User: A binder has to pay for stripping water from its target, by matching nonpolar surfaces and finding partners for the polar groups it buries. How can a minibinder of 84 residues do that on the bacterial flagellar assembly factor FliW?

The target: MPKFKTVRFGELEYNLEDIVILPDGLVGMPHLRNWLIMDMGDDNAMKWLQSLDRGDFGFPVTHPNFFLEDYGFELKADSRSRIGNTSKENLAVMIITTVHAGGDKVTGNMLAPLVIDAGTRRGLQLTLEGDFSLRQEINYFKFGLAVNGVEVENGANPDFASSTSVGRAEEGLPGRAGAEKAACEPASV

The starting binder: MLRKLFRKLFKIRTVKIPLEGYEKKREEMKKKHPKEFEEAEEILKKDKLTKEERKKVVKAILLVDPYPAAAYFLYLLMNEKDEE

The two are predicted to dock like this:
């Protein structure tokens, strides 16, 4: 059973099968290629992306539906091939999330989503060509429902999961709500 | 529409966060930010909180431990109906 020391969580035990590979790392950190996705053991909407190359390095990641309801983008065939993706149902899309200093604001980088194939456990951080926000504020109400673990009845919030842009990374569609034409590719991290 | 669909938004295996690391980080941050923690405790003595007071409590908690505390305390504050 491999072990790894982290700053935030102490020593972890994990299986080699749990490793997620980002062959290009993250923007600005291409050498950090081995990661774990961690949570509290429930279907929490926010998870932790932990580096296995640096124990002091990790990020909160959140499902994009908690930032924008109609978030979507084209996943190009080259990117699908690089991560071994053969089915859209195997894609997990995650947004690197920032809890700002002072704790009064939570935002996500909608310009550079993480896309990971759940089967191959290989992923890429994309840089989208749409007009997405680097600091999209979270929907606090929707997030509060999800972190409670309460099943939202489809009648009360019927399209919560099915109307999200996660799993709607469609090959032929550029971005959606909050997406414009490809106009902005800032080098920000 | 089904609970499993909602709960499977991230259809990917995860590793559990050990609670020991959580508590250690929480105690370290409390020691670094004693005034923020004390202010939040004073606010929590009230029967009802305004939106601004809820933000101060969330702020103090996120300074202590932003990941697990954020999830839990955002839930508490979002499920408390506003006094509008």
């Amino acid at each position: 059973m491999p072990k790894f020391k982290t700053v935030r969580f102490g020593e972890l035990e994990y299986n080699l099968e749990d490793i997620v590979i980002l062959p290009d790392g993250l923007v600005g950190m291409p050498h950090l290629r081995n990661w774990l996705i961690m949570d509290m053991g429930d279907d929490n909407a926010m998870k932790w992306l932990q580096s296995l190359d640096r124990g002091d390095f990790g990020f909160p990641v959140t499902h994009p539906n908690f930032f924008l309801e109609d978030y979507g983008f084209e996943l190009k065939a080259d990117s699908r091939s690089r991560i071994g993706n053969t089915s859209k149902e195997n894609l997990a899309v995650m947004i690197i999330t920032t809890v700002h200093a002072g704790g009064d604001k939570v935002t996500g980088n909608m310009l550079a989503p993480l896309v990971i194939d759940a089967g191959t456990r290989r992923g890429l951080q994309l840089t989208l060509e749409g007009d997405f926000s680097l600091r999209q504020e979270i929907n606090y109400f929707k997030f509060g429902l999800a972190v409670n673990g309460v099943e939202v009845e489809n009648g009360a919030n019927p399209d919560f999961a099915s109307s999200t842009s996660v799993g709607r990374a469609e090959e032929g569609l550029p971005g959606r709500a909050g997406a414009e034409k490809a106009a902005c590719e800032p080098a920000s991290v | 529409m089904l609970r499993k669909l909602f709960r499977k938004l991230f259809k990917i295996r995860t590793v559990k966060i050990p609670l020991e690391g959580y508590e250690k980080k929480r105690e370290e941050m409390k020691k670094k930010h004693p005034k923020e923690f004390e202010e939040a405790e004073e606010i929590l003595k009230k029967d009802k909180l305004t939106k601004e007071e809820r933000k101060k409590v969330v702020k103090a908690i996120l300074l202590v431990d932003p990941y697990p505390a954020a999830a839990y305390f955002l839930y508490l504050l979002m499920n408390e109906k506003d006094e509008e």

Model: We can follow substitutions in the binder, comparing each step with the current lead. All structures and effects on binding here are a prediction model's presumably sensible guesses, and none is a measurement. The starting design has no reliable pose, so its residues have no known contacts.

User: The first step makes I12Y and R13L, in the loop after helix 1. What happens?

Model: The variant is inferior by the score. It has no dependable placement either, so contacts cannot explain the drop. The starting design remains the current lead.

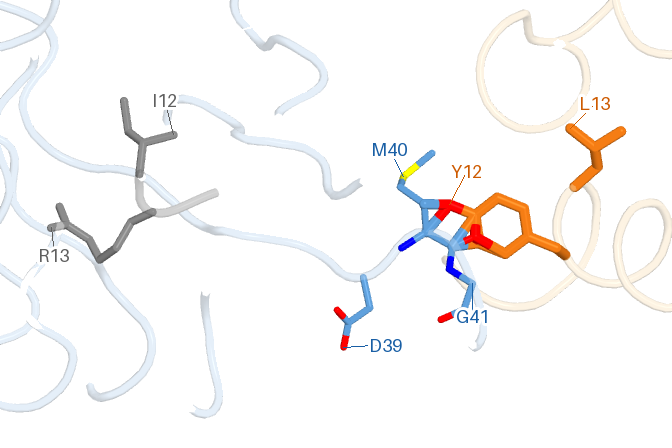
Overlay of I12Y and R13L near target D39, M40 and G41, with old side chains gray, new ones orange and target residues blue. The close-ups each come from a single predicted structure, whose polar contacts are dashed; a bond that most other predictions lack is treated as absent in the text.

User: What about R13M and P18L in that loop, with N79F in helix 5?

Model: Predicted affinity is lower, and the set is dropped. Both steps so far remove binder R13, which may matter, but it never changes alone and the pose is still uncertain.

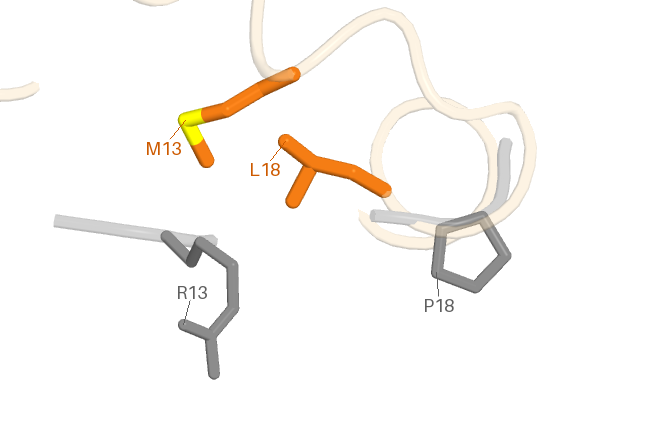
Overlay of R13M and P18L, with no target residue near enough to draw.

User: And A71S with Y75L, both in helix 5?

Model: The pair is computed to be about neutral and is not kept. Adding a small hydroxyl and trading a ring for leucine leaves the docking unresolved.

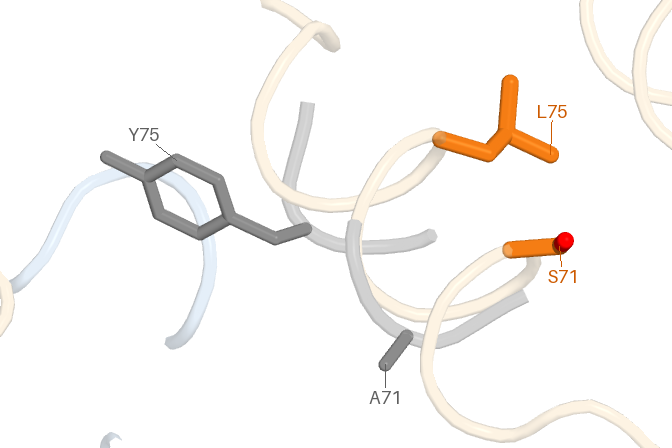
Overlay of A71S and Y75L, with no target residue within drawing range.

User: Suppose A71S comes with L62G, in helix 4.

Model: Predicted affinity hardly moves, so the current lead stays. Glycine usually loosens a helix, but without a trustworthy pose its effect on the interface is unreadable.

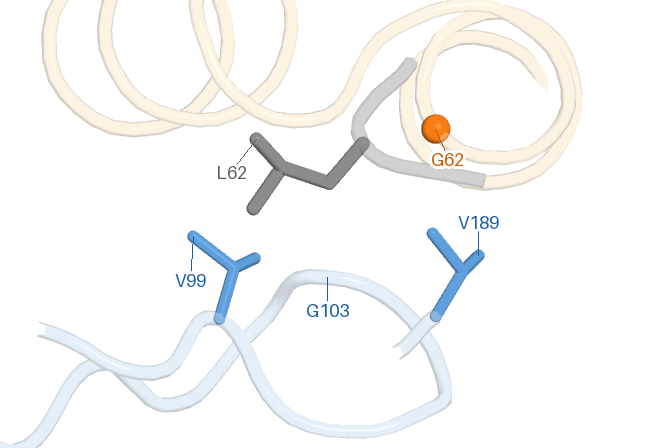
L62G with target V99, G103 and V189.

User: How do R3Y in helix 1 and A71I and Y75K in helix 5 fare?

Model: They come out about level by the score and are set aside. The binder still finds no definite seat.

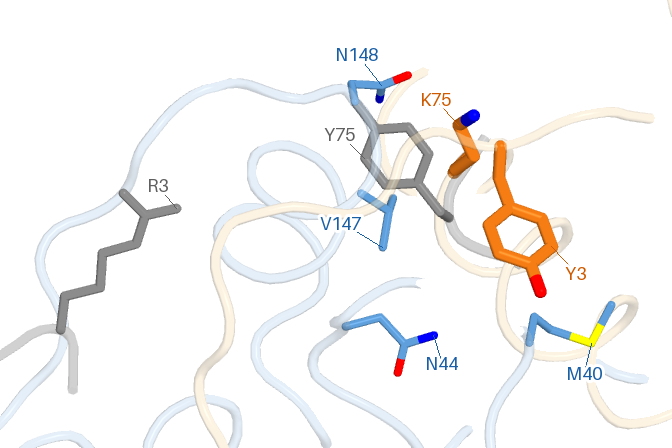
Overlay of R3Y and Y75K with target M40, N44, V147 and N148.

User: What do G21K in helix 2 and Y67L in helix 5 do?

Model: The modelled interaction is essentially unchanged, again with no credible contacts to interpret. The starting design is still the current lead.

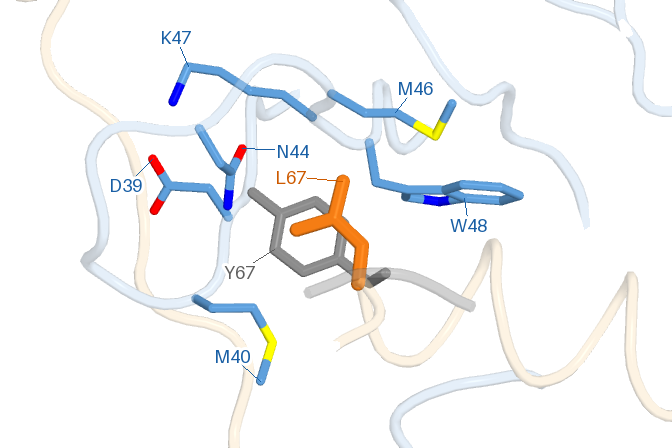
Overlay of Y67L near target M40, M46, K47 and W48.

User: And I61L in helix 4 with P68F in helix 5?

Model: Predicted affinity is far higher, and this becomes the current lead. The binder now has a well-defined pose, in which its F68 rests against target F9 and M40, while its L61 makes no lasting contact. An aromatic ring plausibly suits that nonpolar patch, and removing proline may also let the start of helix 5 settle differently. The substitutions arrive together, so neither gets sole credit.

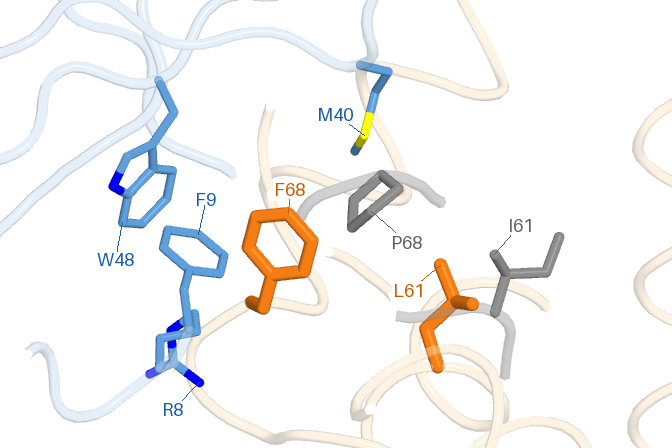
Overlay of P68F and I61L with target R8, F9, M40 and W48.

User: Next come L9R in helix 1 and F10Y and I12W in the following loop. What do the old residues touch, and what results?

Model: Binder L9 lies against target H63, binder F10 against target A45, K47, T62, H63 and M94, and binder I12 against target I37, I116 and A118. The step is computed to be roughly neutral and is not carried forward.

In a shifted pose, binder R9 has no stable partner and Y10 only grazes target L91. Binder W12 retains the isoleucine's partners and adds target A92 and M94. Binder R13 loses a hydrogen bond to the backbone of target E17 but escapes the like charge of target R121. Gains and losses may cancel.

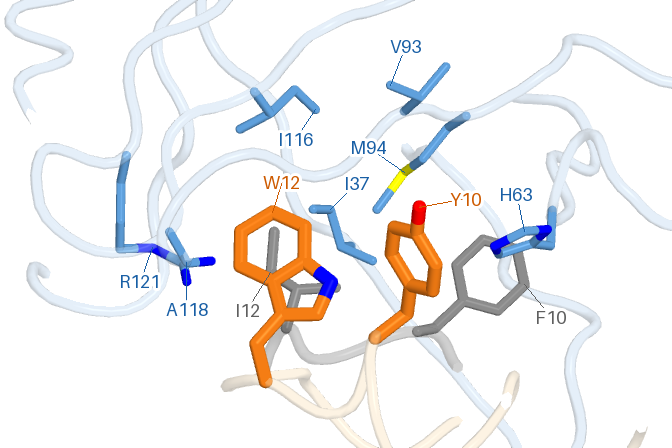
I12W and F10Y with target I37, H63, M94, I116 and A118.

User: What about L44I in helix 3 and K81I in the tail?

Model: Neither old residue touches the target consistently. The modelled interaction gets stronger, and both substitutions join the current lead. Binder I81 meets target Y140, whose ring offers a reasonable surface for a nonpolar side chain. The pose also moves, bringing binder K59 to target G102 and binder L62 to target V99 and A101, while contacts with target G41, F141 and D104 are lost. The benefit could come from the new tail contact or from the repositioning.

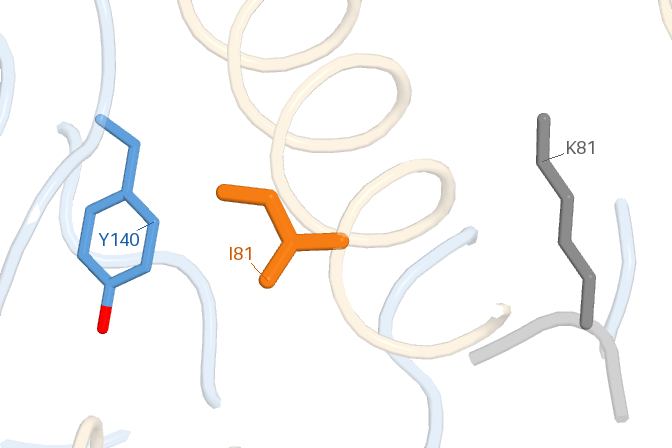
Overlay of K81I with target Y140.

User: Now take L49Y, in the loop before helix 4, with E53D and K59Y in that helix.

Model: Of the old residues, only K59 has a regular partner, target G102. The variant is superior by the score, and all three substitutions are kept. Binder Y59 still lies on G102, and the other two remain without steady contacts. As the pose adjusts, binder L62 leaves target A101 and binder I81 leaves target Y140. A flat ring may cover a glycine well, but the contacts do not really explain the gain.

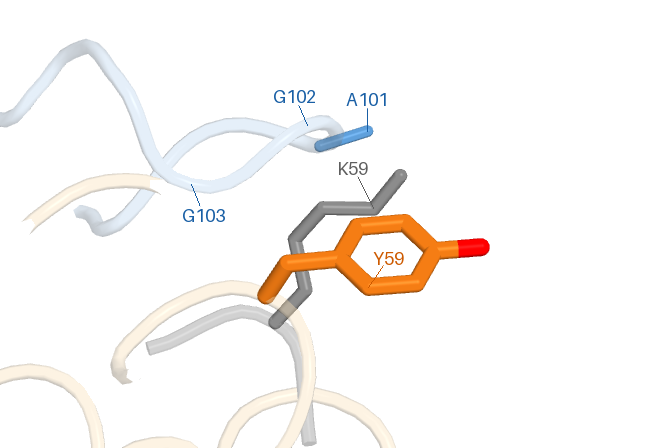
K59Y beside target A101, G102 and G103.

User: What follows from F6M in helix 1, K11E in the loop and Y67F in helix 5?

Model: Binder F6 brushes target Y140, and binder K11 brushes target E89 and A118. Binder Y67 nestles among target M40, M46, K47 and W48, hydrogen bonding to the M46 backbone. Predicted affinity stays about the same, and the current lead stands.

Binder F67 keeps those neighbors without the hydrogen bond, M6 reaches target F66, and E11 skims target A118, amid other contact changes as the pose shifts. The ring at position 67 may matter more than its hydroxyl, though compensation is possible.

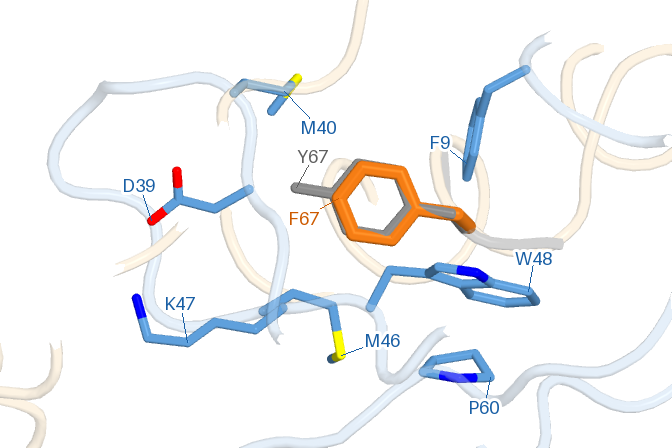
Y67F among target M40, M46, K47 and W48.

User: And I44L in helix 3, Y59K in helix 4 and M78E in helix 5?

Model: Binder I44 has no persistent contact, Y59 covers target G102, and M78 leans on target Y140. The result is a near tie by the score and is not adopted. Binder K59 still reaches G102, while L44 and E78 have no steady partners. In the altered pose, binder F6 gains target A45 and binder F73 loses target D104. Two earlier substitutions are reversed here without net cost, which suggests that neither is essential.

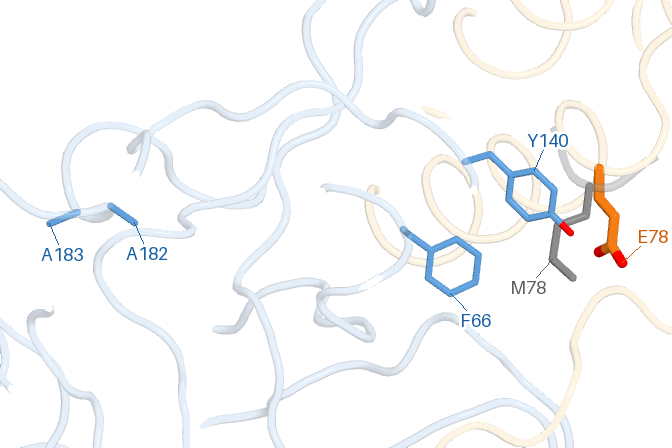
M78E with target F66, Y140, A182 and A183.

User: How about V15K and P18I, in the loop before helix 2?

Model: Binder V15 touches target D18, L36 and M38, and its backbone hydrogen bonds to that of the target strand at I37 and D39. Binder P18 sits against target F9 and L12. The pair is computed to be strongly unfavorable and is discarded. No reliable pose survives. Lysine may put a charge on a largely nonpolar surface, or losing proline may loosen the segment that pairs with the strand. This step cannot separate the two.

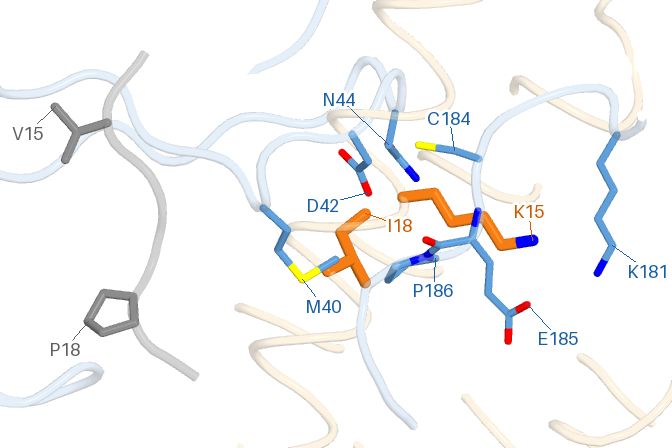
Overlay of V15K and P18I with target residues including M40, D42 and N44.

User: What does I44L in helix 3 do alongside V58F in helix 4 and L77K in helix 5?

Model: Binder I44 again lacks a partner, V58 touches target G103, and L77 touches target Y140. The modelled interaction gets much weaker, so the current lead is retained.

Binder L44 stays without contacts, F58 spreads over target V99, G103, D104 and V106, and K77 lies against target I138. The binder shifts: its K55 and Y59 lose target D104 and G102, and its P66 trades target R8 for V99. The bulky ring may push helix 4 off that target loop, and lysine may be a poor match for a nonpolar neighbor. A side chain can touch more residues while the whole design fares worse.

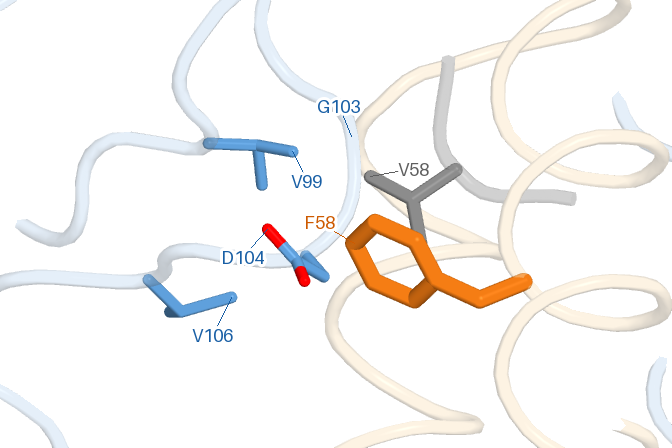
V58F with target V99, G103, D104 and V106.

User: And V15Y in the loop with Y59T in helix 4?

Model: Binder V15 starts on target D18, L36 and M38, and binder Y59 on target G102. There is little change in predicted affinity, and neither substitution is kept. Binder Y15 preserves the backbone pairing, contacts target L12, E13, Y14, L36 and M38, and hydrogen bonds to the E13 backbone. Binder T59 hydrogen bonds to the backbone of target G102. Losses at target F66, E17 and M40 in the shifted pose may offset these gains. Position 15 apparently has room for a large uncharged side chain.

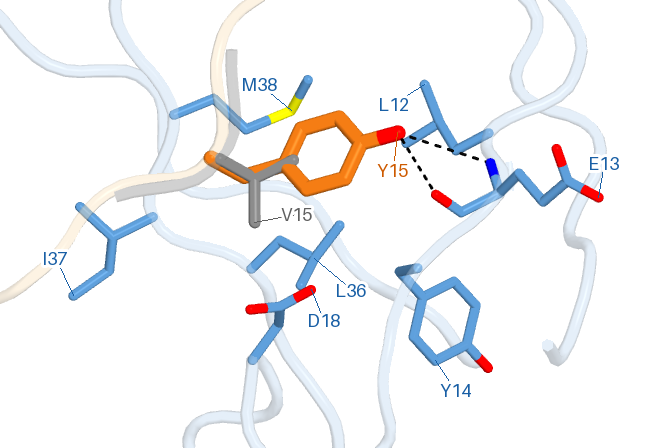
V15Y with target L12, E13, Y14, L36 and M38.

User: What about K16Y in the loop and F68Y in helix 5?

Model: Both old residues rest on target M40. The variant is far inferior by the score and is rejected. Its placement becomes uncertain. An added hydroxyl at binder position 68 may be costly to bury against methionine, but a ring at position 16 could equally disturb the neighboring strand pairing.

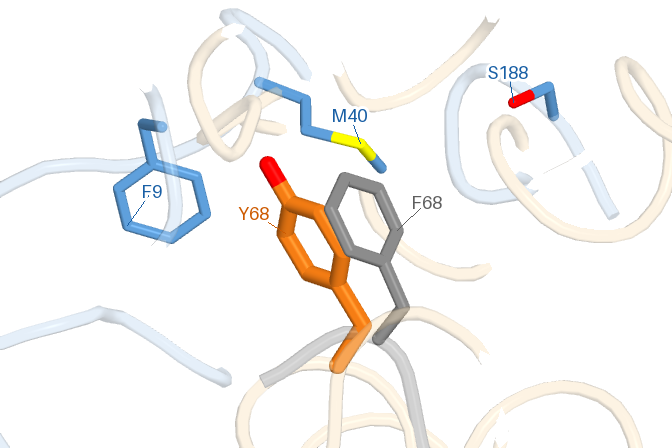
Overlay of F68Y with target F9, M40 and S188.

User: Which design comes out best overall?

Model: It is the one carrying L44I, L49Y, E53D, K59Y, I61L, P68F and K81I. Its predicted affinity is far higher than the starting design's, and its interface is modelled with confidence.

Its sequence: MLRKLFRKLFKIRTVKIPLEGYEKKREEMKKKHPKEFEEAEEIIKKDKYTKEDRKKVVYALLLVDPYFAAAYFLYLLMNEIDEE

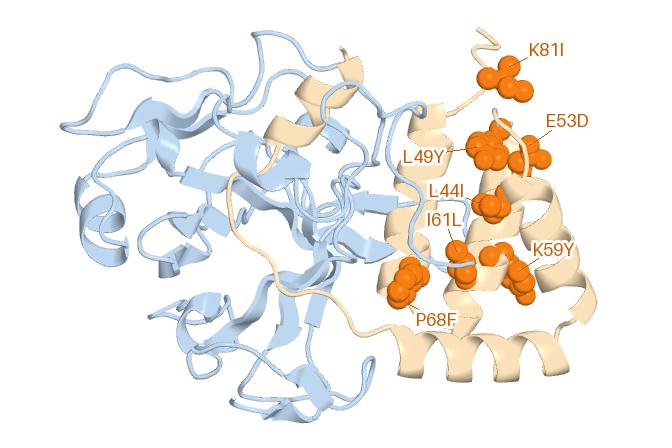
The whole final complex, with the target pale blue, the binder pale orange and side chains that differ from the start as orange spheres.

User: So what does this target want from a binder?

Model: The predictions favor an extended loop that pairs with a target strand, flanked by nonpolar side chains. Binder V15 and I17 supply the backbone hydrogen bonds to the strand at target I37 and D39. Binder F10 and I12 cover the surface around target M94 and I116, and binder P18 covers target F9 and L12. Salt bridges join binder R13 to target D18 and binder D65 to target R8.

In binder helix 5, they favor an aromatic ring at 67 and phenylalanine at 68, around target M40, followed by nonpolar F73, L74 and L77 toward target V106, F66 and Y140. In helix 4, a compact residue at 58 appears to suit target G103, while 59 tolerates varied side chains.

The predictions argue for avoiding lysine at binder 15 or 77, loss of proline at 18, a bulky ring at 58, and tyrosine at 16 or 68. Each warning is provisional, because each of those substitutions comes in company with another.